Side-chain swaps in a minibinder against a RelE/StbE family toxin

Target sequence: MIVTTTRKFDKKFRKQSIQIKTAFKNRVEIFLKNSDDPILKIHRLSGKLRDLWSFNVTGDVRVVFDRSRREIAIFVDIGTHSELYS

Starting binder sequence: MTRTEIKKEQYELLIKVYLGFLTEPGGRKIARKFLRIARSGAATVAELKGHAETLDGFLQADLKAAQ

A model of the two together, with the target as the first chain:
């Protein structure tokens, strides 16, 4: 699995609290090892984010990613459910 | 230490994550250097693991200084 990020993701990630950044680091390590790990709660999104996927970071915070290509994930956004659908 | 080894090609993302954490200019400069090395493909997995450990040390120092 190759992972890359967009400029939007990078900008929003830098603004996250240290607690969220720490949780993200732990979850991305799990994602890199096994993107099917159930702790990630990976699922396809609906509505305006349809055709994108999410994995959980901590609490209500999620990473939104594109998986349209095999073995490539593009992280496009991070935030709470409310922030992501606003 | 993770429970599973991170593969060589995955260190670019991990080092980029550290760069997103770090606040001190010196640590950020070193993180950018390590990111260039990861992208080049020239480093071994052992060297990249060492780079990530160095950046983790900078992160711990940044966290302590912020308290």
């Amino acid at each position: 699995m190759i992972v890359t990020t967009t400029r939007k993701f990078d900008k929003k990630f830098r603004k996250q609290s240290i607690q969220i950044k720490t949780a993200f680091k732990n979850r991305v390590e799990i994602f890199l090892k096994n993107s099917d790990d159930p702790i990630l709660k990976i699922h396809r999104l609906s509505g305006k984010l349809r055709d994108l996927w999410s994995f959980n970071v901590t609490g209500d915070v999620r990473v939104v990613f594109d998986r349209s290509r095999r073995e490539i994930a593009i992280f496009v956004d991070i935030g709470t459910h409310s922030e992501l659908y606003s | 230490m993770t429970r599973t080894e991170i593969k060589k090609e995955q260190y670019e993302l991990l080092i980029k994550v550290y760069l997103g954490f770090l606040t001190e200019p010196g640590g950020r400069k070193i993180a950018r250097k390590f990111l260039r090395i990861a992208r080049s493909g020239a480093a071994t997995v052992a060297e990249l693991k060492g780079h990530a450990e160095t950046l983790d040390g900078f992160l711990q120092a940044d966290l302590k200084a912020a308290q």

The target is a type II toxin-antitoxin system mRNA interferase toxin of the RelE/StbE family, from the Patescibacteria group. The site combines strand residues such as Val3 and Thr5 with a helical surface that includes Ile18, Lys21, Phe24, Lys25 and Leu32. The 67-residue binder meets it mainly through the first of its three helices. All structures and outcomes here are computed, and none is measured in a laboratory. Each candidate is built on the running best, initially the starting sequence, and compared with it.

V17L appears detrimental to predicted binding. Binder Val17 rests against target Phe24 and Lys25, whereas the leucine candidate cannot be placed reliably on the target. Leucine is just as nonpolar but reaches farther, which suggests that room is limited here.

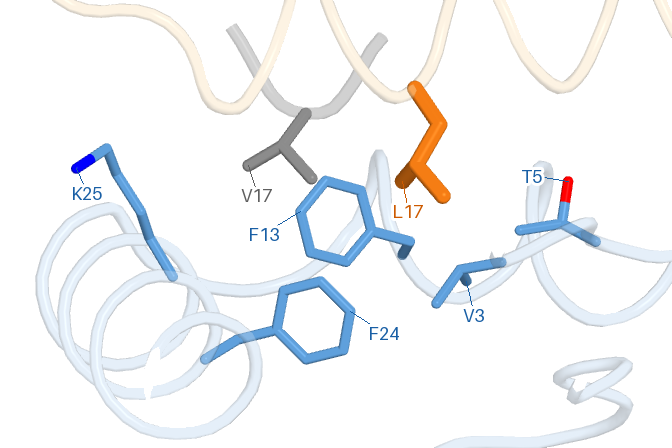
V17L beside target Phe24 and Lys25, with the old side chain in gray, the new one in orange and target residues in blue. The close-ups each come from a single predicted structure, whose polar contacts are dashed; the description keeps to bonds found in a majority of the models.

The predicted effect of L13D on binding, judged against the running best, is a reduction. Binder Leu13 lies against target Val3 and Leu32, and with aspartate no dependable arrangement emerges. A likely cause is the cost of stripping water from a carboxylate between nonpolar side chains.

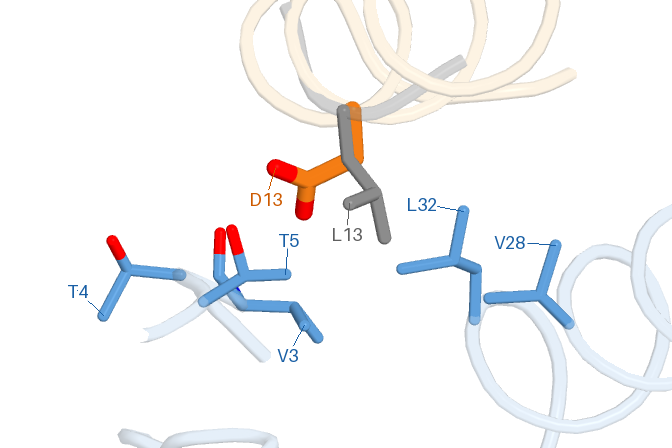
L13D overlaid on the earlier design's pose, near target Val3, Val28 and Leu32.

Incorporating L19W+F21Q is expected to reduce affinity. Binder Leu19 only grazes target Arg14, but binder Phe21 spreads across target Phe13, Ile18, Lys21, Thr22 and Lys25. The candidate's placement is uncertain. Trading that broad nonpolar contact for an amide is a plausible cause, although the bulky tryptophan could also contribute.

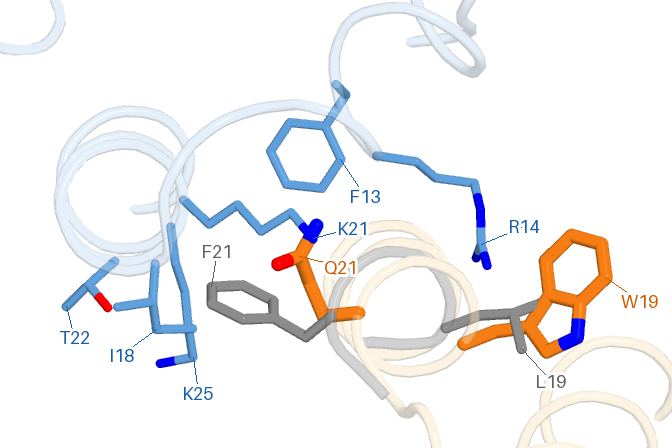
L19W+F21Q overlaid on the earlier design's pose, near target Arg14, Ile18, Lys21 and Lys25.

E9A+L13F appears strongly beneficial to predicted binding. In the first helix, binder Glu9 has no steady partner, while Ala9 touches target Ile2. Binder Phe13 keeps the leucine's contacts with target Val3 and Leu32 and adds Thr5, Phe24, Val28 and Phe75. Elsewhere, binder Met1 and Ile6 reach target Ile2, and binder Asp56 forms a salt bridge with target Lys25. The ring probably fills a hydrophobic hollow between helix and strands, but the gain cannot be divided between the swaps. Both are carried forward.

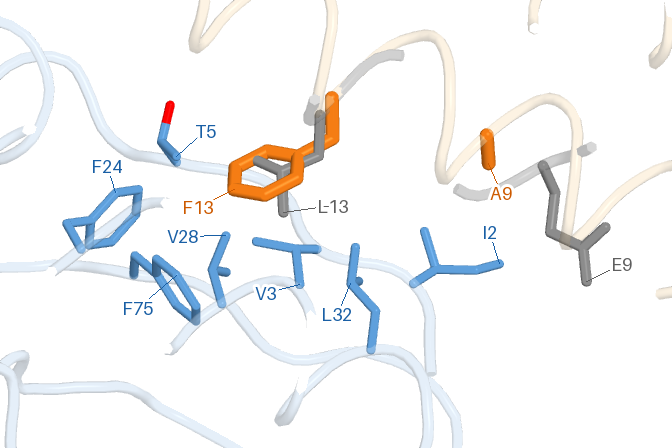
E9A+L13F with target Ile2, Val3, Phe24, Val28, Leu32 and Phe75.

The computed effect of Q10V on binding is a large reduction. Binder Gln10, in the first helix, hydrogen-bonds to the backbone of target Met1 and leans on target Leu32. With valine the complex is poorly defined, perhaps because a short hydrocarbon cannot supply that polar anchor.

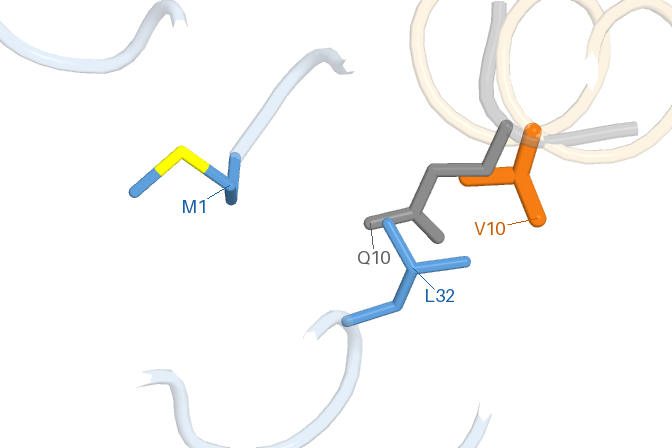
Q10V with target Met1 and Leu32.

Incorporating F13I is predicted to reduce affinity sharply. Binder Phe13 spans the hollow from target Val3 to Phe24 and Phe75, and the isoleucine candidate finds no convincing fit. Hydrophobicity alone seems insufficient, since a smaller side chain branched near the backbone cannot reproduce a flat ring.

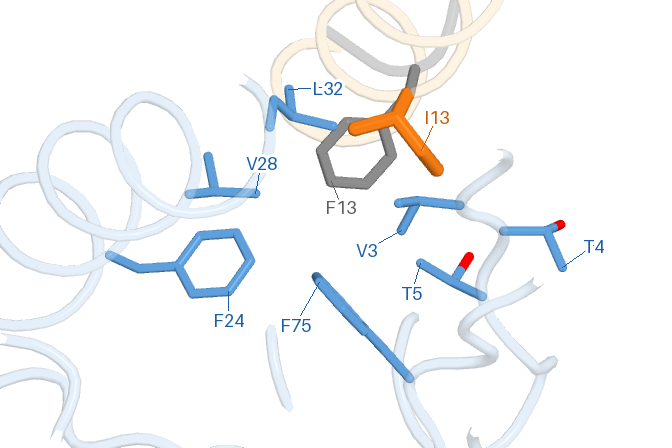
F13I with target Val3, Phe24, Val28 and Phe75.

F13E appears severely detrimental to modelled binding. The ring's largely nonpolar contacts give way to an unresolved interface. As with aspartate at this position, burying a charge is the probable penalty.

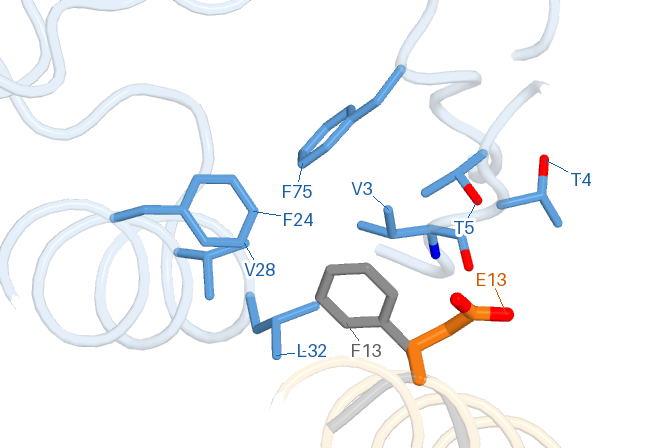
F13E overlaid on the earlier design's pose, near target Val3, Phe24, Val28 and Phe75.

The predicted effect of L63A on binding is a reduction. Binder Leu63 reaches from the third helix to target Ile18, while alanine makes no lasting contact. This small nonpolar patch seems to support the interface from outside the main helix.

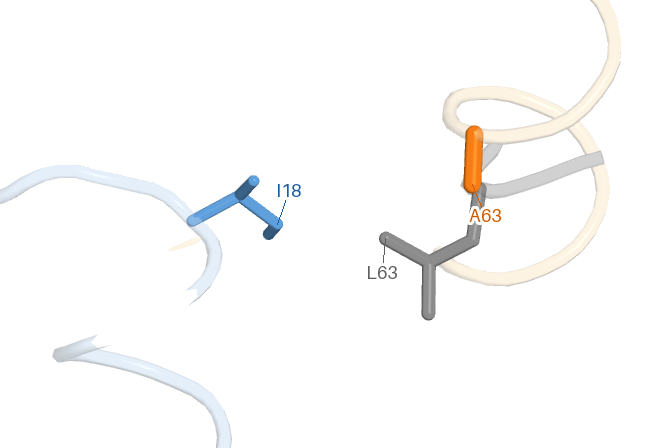
L63A with target Ile18.

Incorporating K16Y is expected to lower affinity. Binder Lys16, in the first helix, hydrogen-bonds to target Thr5 and forms a salt bridge with target Asp10. Tyrosine lies against target Thr5, Phe9 and Asp10 and hydrogen-bonds to the last, but the charge pair is gone, and binder Phe13 loses touch with target Thr5. The added packing apparently fails to repay these losses.

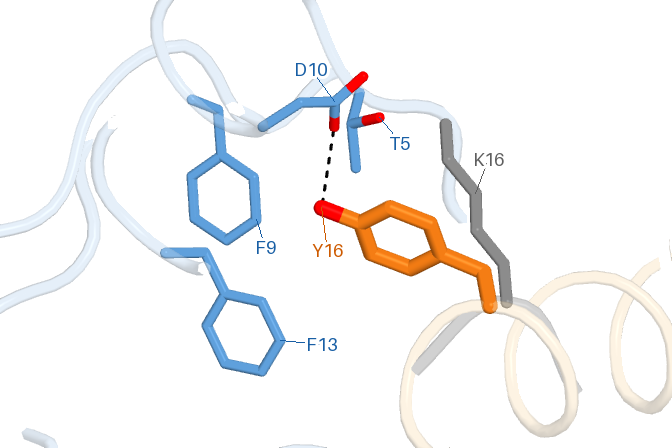
K16Y with target Thr5, Phe9 and Asp10.

Y18Q appears detrimental to computed binding. Binder Tyr18, also in the first helix, rests on target Lys25, which glutamine only brushes. Binder Phe13 again parts from target Thr5. Lysine has a long hydrocarbon stem, and a ring probably covers it better than a flexible amide does.

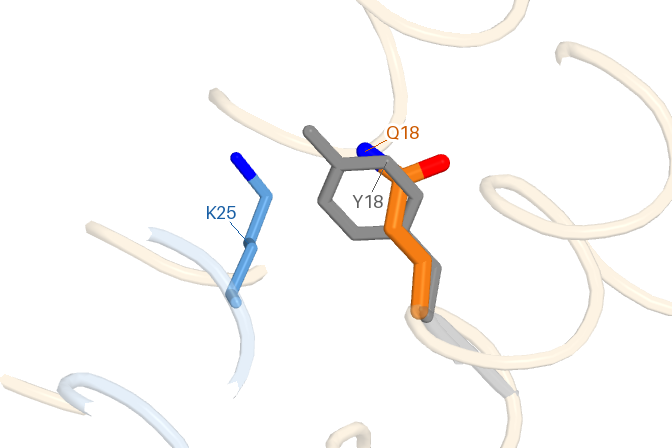
Y18Q with target Lys25.

The predicted effect of K16G+F21Y on binding, judged against the running best, is a large reduction. The candidate has no well-determined position on the target. Glycine cannot make the lysine's bonds to target Thr5 and Asp10, and it tends to loosen helices. Tyrosine adds a hydroxyl where binder Phe21 meets target Ile18, Lys21, Thr22 and Lys25. Either swap, or both, could be responsible.

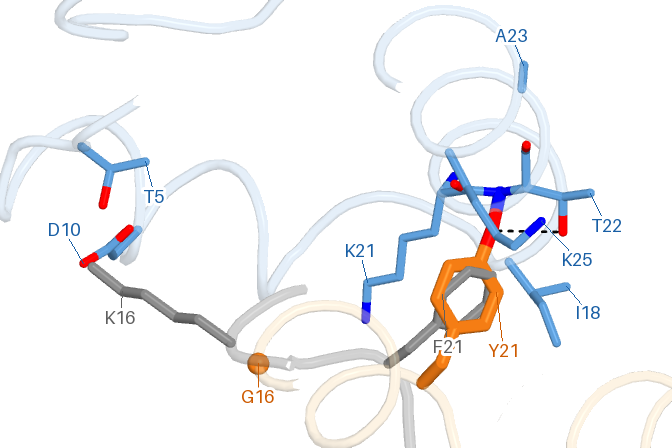
K16G+F21Y with target Thr5, Asp10, Ile18, Lys21 and Lys25.

Incorporating G27H is predicted to boost affinity. Binder position 27 lies in the second helix, where neither residue steadily touches the target. The contacts do not explain the gain: binder Phe13 actually loses target Phe24, and binder Leu63 loses target Ile18. Replacing a flexible glycine may steady the helix. His27 joins the running best.

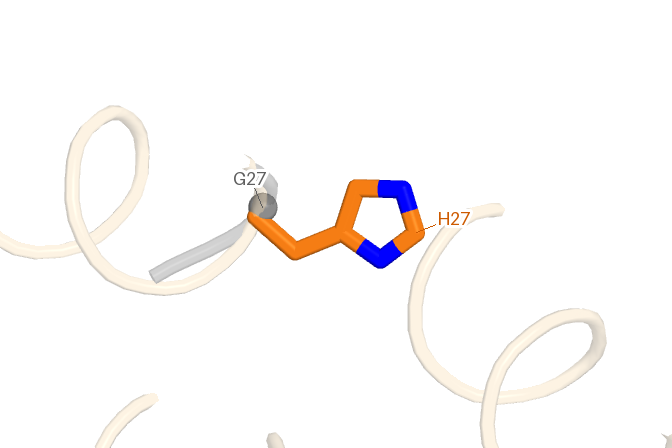
G27H, with no target residue close enough to be drawn.

I6F+Q10N appears strongly detrimental to predicted binding. In the first helix, binder Phe6 keeps the isoleucine's contact with target Ile2 and adds Glu71. Binder Asn10 merely skims target Met1, Ile2 and Val3, lacking the glutamine's backbone hydrogen bond and its contact with target Leu32. Binder Leu14 also leaves target Leu32, though binder Phe21 and Leu63 regain target Ile18. An amide one carbon shorter may be unable to reach its partner, but neither swap is tested alone.

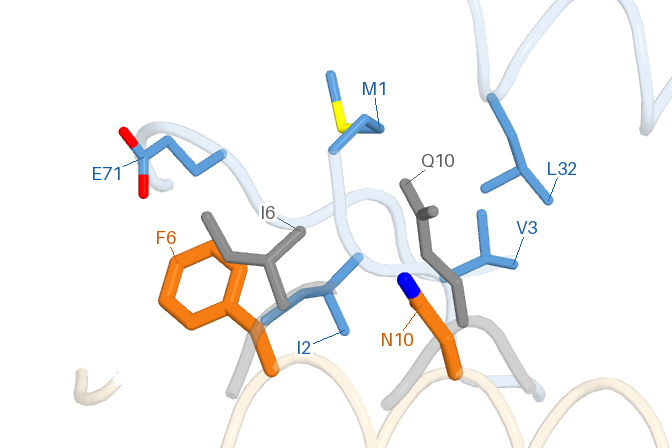
I6F+Q10N with target Met1, Ile2, Leu32 and Glu71.

The modelled effect of F13Y+V17A on binding is a steep reduction. In the running best, binder Phe13 touches target Val3, Thr5, Val28 and Phe75, and binder Val17 touches target Phe24. The candidate yields no trustworthy bound structure. A hydroxyl buried in the hollow and a gap left by alanine are both possible causes.

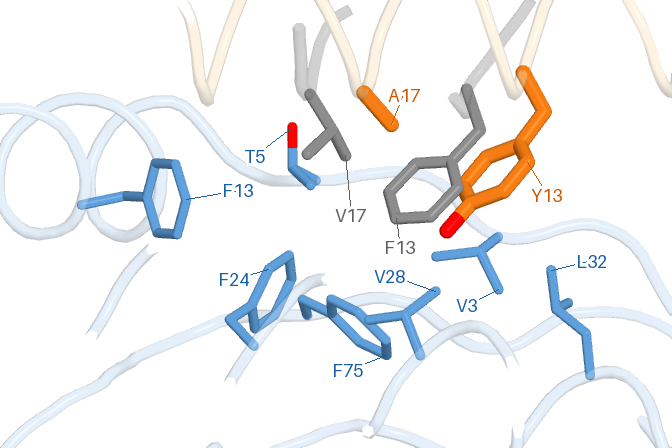
F13Y+V17A with target Val3, Thr5, Phe24, Val28 and Phe75.

Incorporating F21I is expected to boost affinity greatly. At this stage binder Phe21 contacts target Lys21 and Thr22, whereas isoleucine sits against target Ile18, Lys21 and Lys25. Binder Leu14, Val17 and Leu63 gain target Glu29, Lys25 and Ile18, respectively, while binder Phe13 loses target Leu32 and binder Leu59 loses target Lys25. The compact side chain may let the helices settle together more closely while keeping the contact nonpolar. The swap is kept.

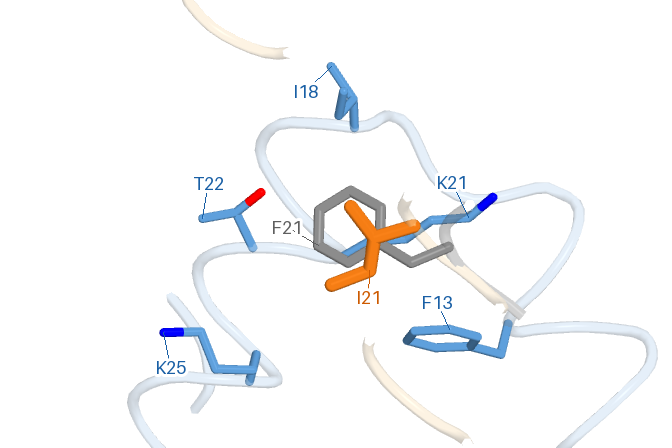
F21I with target Ile18, Lys21, Thr22 and Lys25.

Q10I appears detrimental to predicted binding. Binder Gln10 now hydrogen-bonds to the backbones of both target Met1 and Leu32. Isoleucine still touches Leu32 but makes neither bond, and binder Ala9 loses target Ile2. Together with the valine and asparagine candidates, this suggests that the position needs both an amide and sufficient reach.

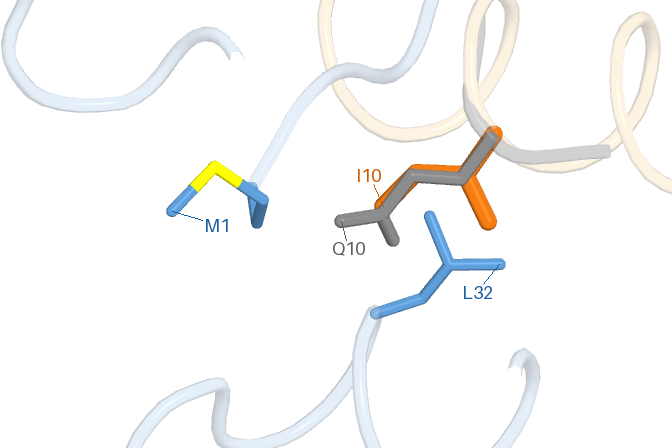
Q10I with target Met1 and Leu32.

The best design overall carries E9A+L13F+F21I+G27H. Its interface is modelled with confidence, and it is predicted to bind far better than the start.

Final binder sequence: MTRTEIKKAQYEFLIKVYLGILTEPGHRKIARKFLRIARSGAATVAELKGHAETLDGFLQADLKAAQ

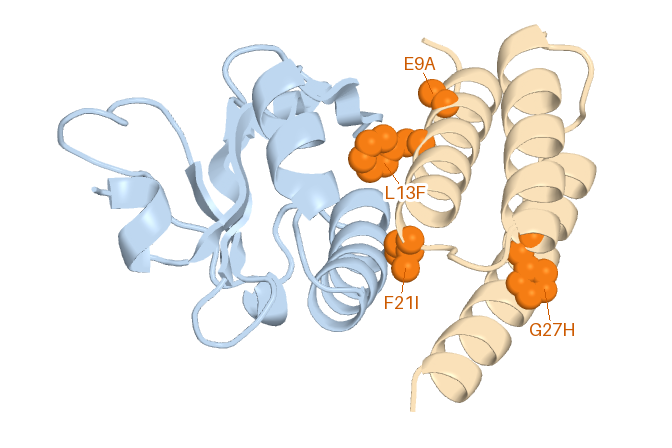
The whole final complex, with the target in pale blue, the binder in pale orange and side chains that differ from the start as orange spheres.

Against this target, the predictions favor a first helix with closely fitted nonpolar side chains and two polar anchors. At its center, binder Phe13 occupies the hollow formed by target Val3, Thr5, Val28 and Phe75. Compact, branched residues suit binder positions 17 and 21, with valine against target Phe24 and Lys25, and isoleucine against target Ile18, Lys21 and Lys25. The anchors are binder Gln10, bonded to the target backbone, and binder Lys16, paired with target Thr5 and Asp10. Around this core, binder Tyr18 and Asp56 engage target Lys25, binder Leu63 covers target Ile18, and binder Met1, Ile6 and Ala9 gather at target Ile2. Histidine is preferred to glycine at binder position 27 despite making no steady contact.

On the binder, the predictions disfavor an acidic residue or isoleucine at 13, leucine at 17, a branched hydrocarbon at 10, tyrosine at 16, glutamine at 18 and alanine at 63. Asparagine at 10, tyrosine at 13, glycine at 16, alanine at 17 and polar groups at 21 also warrant caution, although each is seen only alongside a second swap.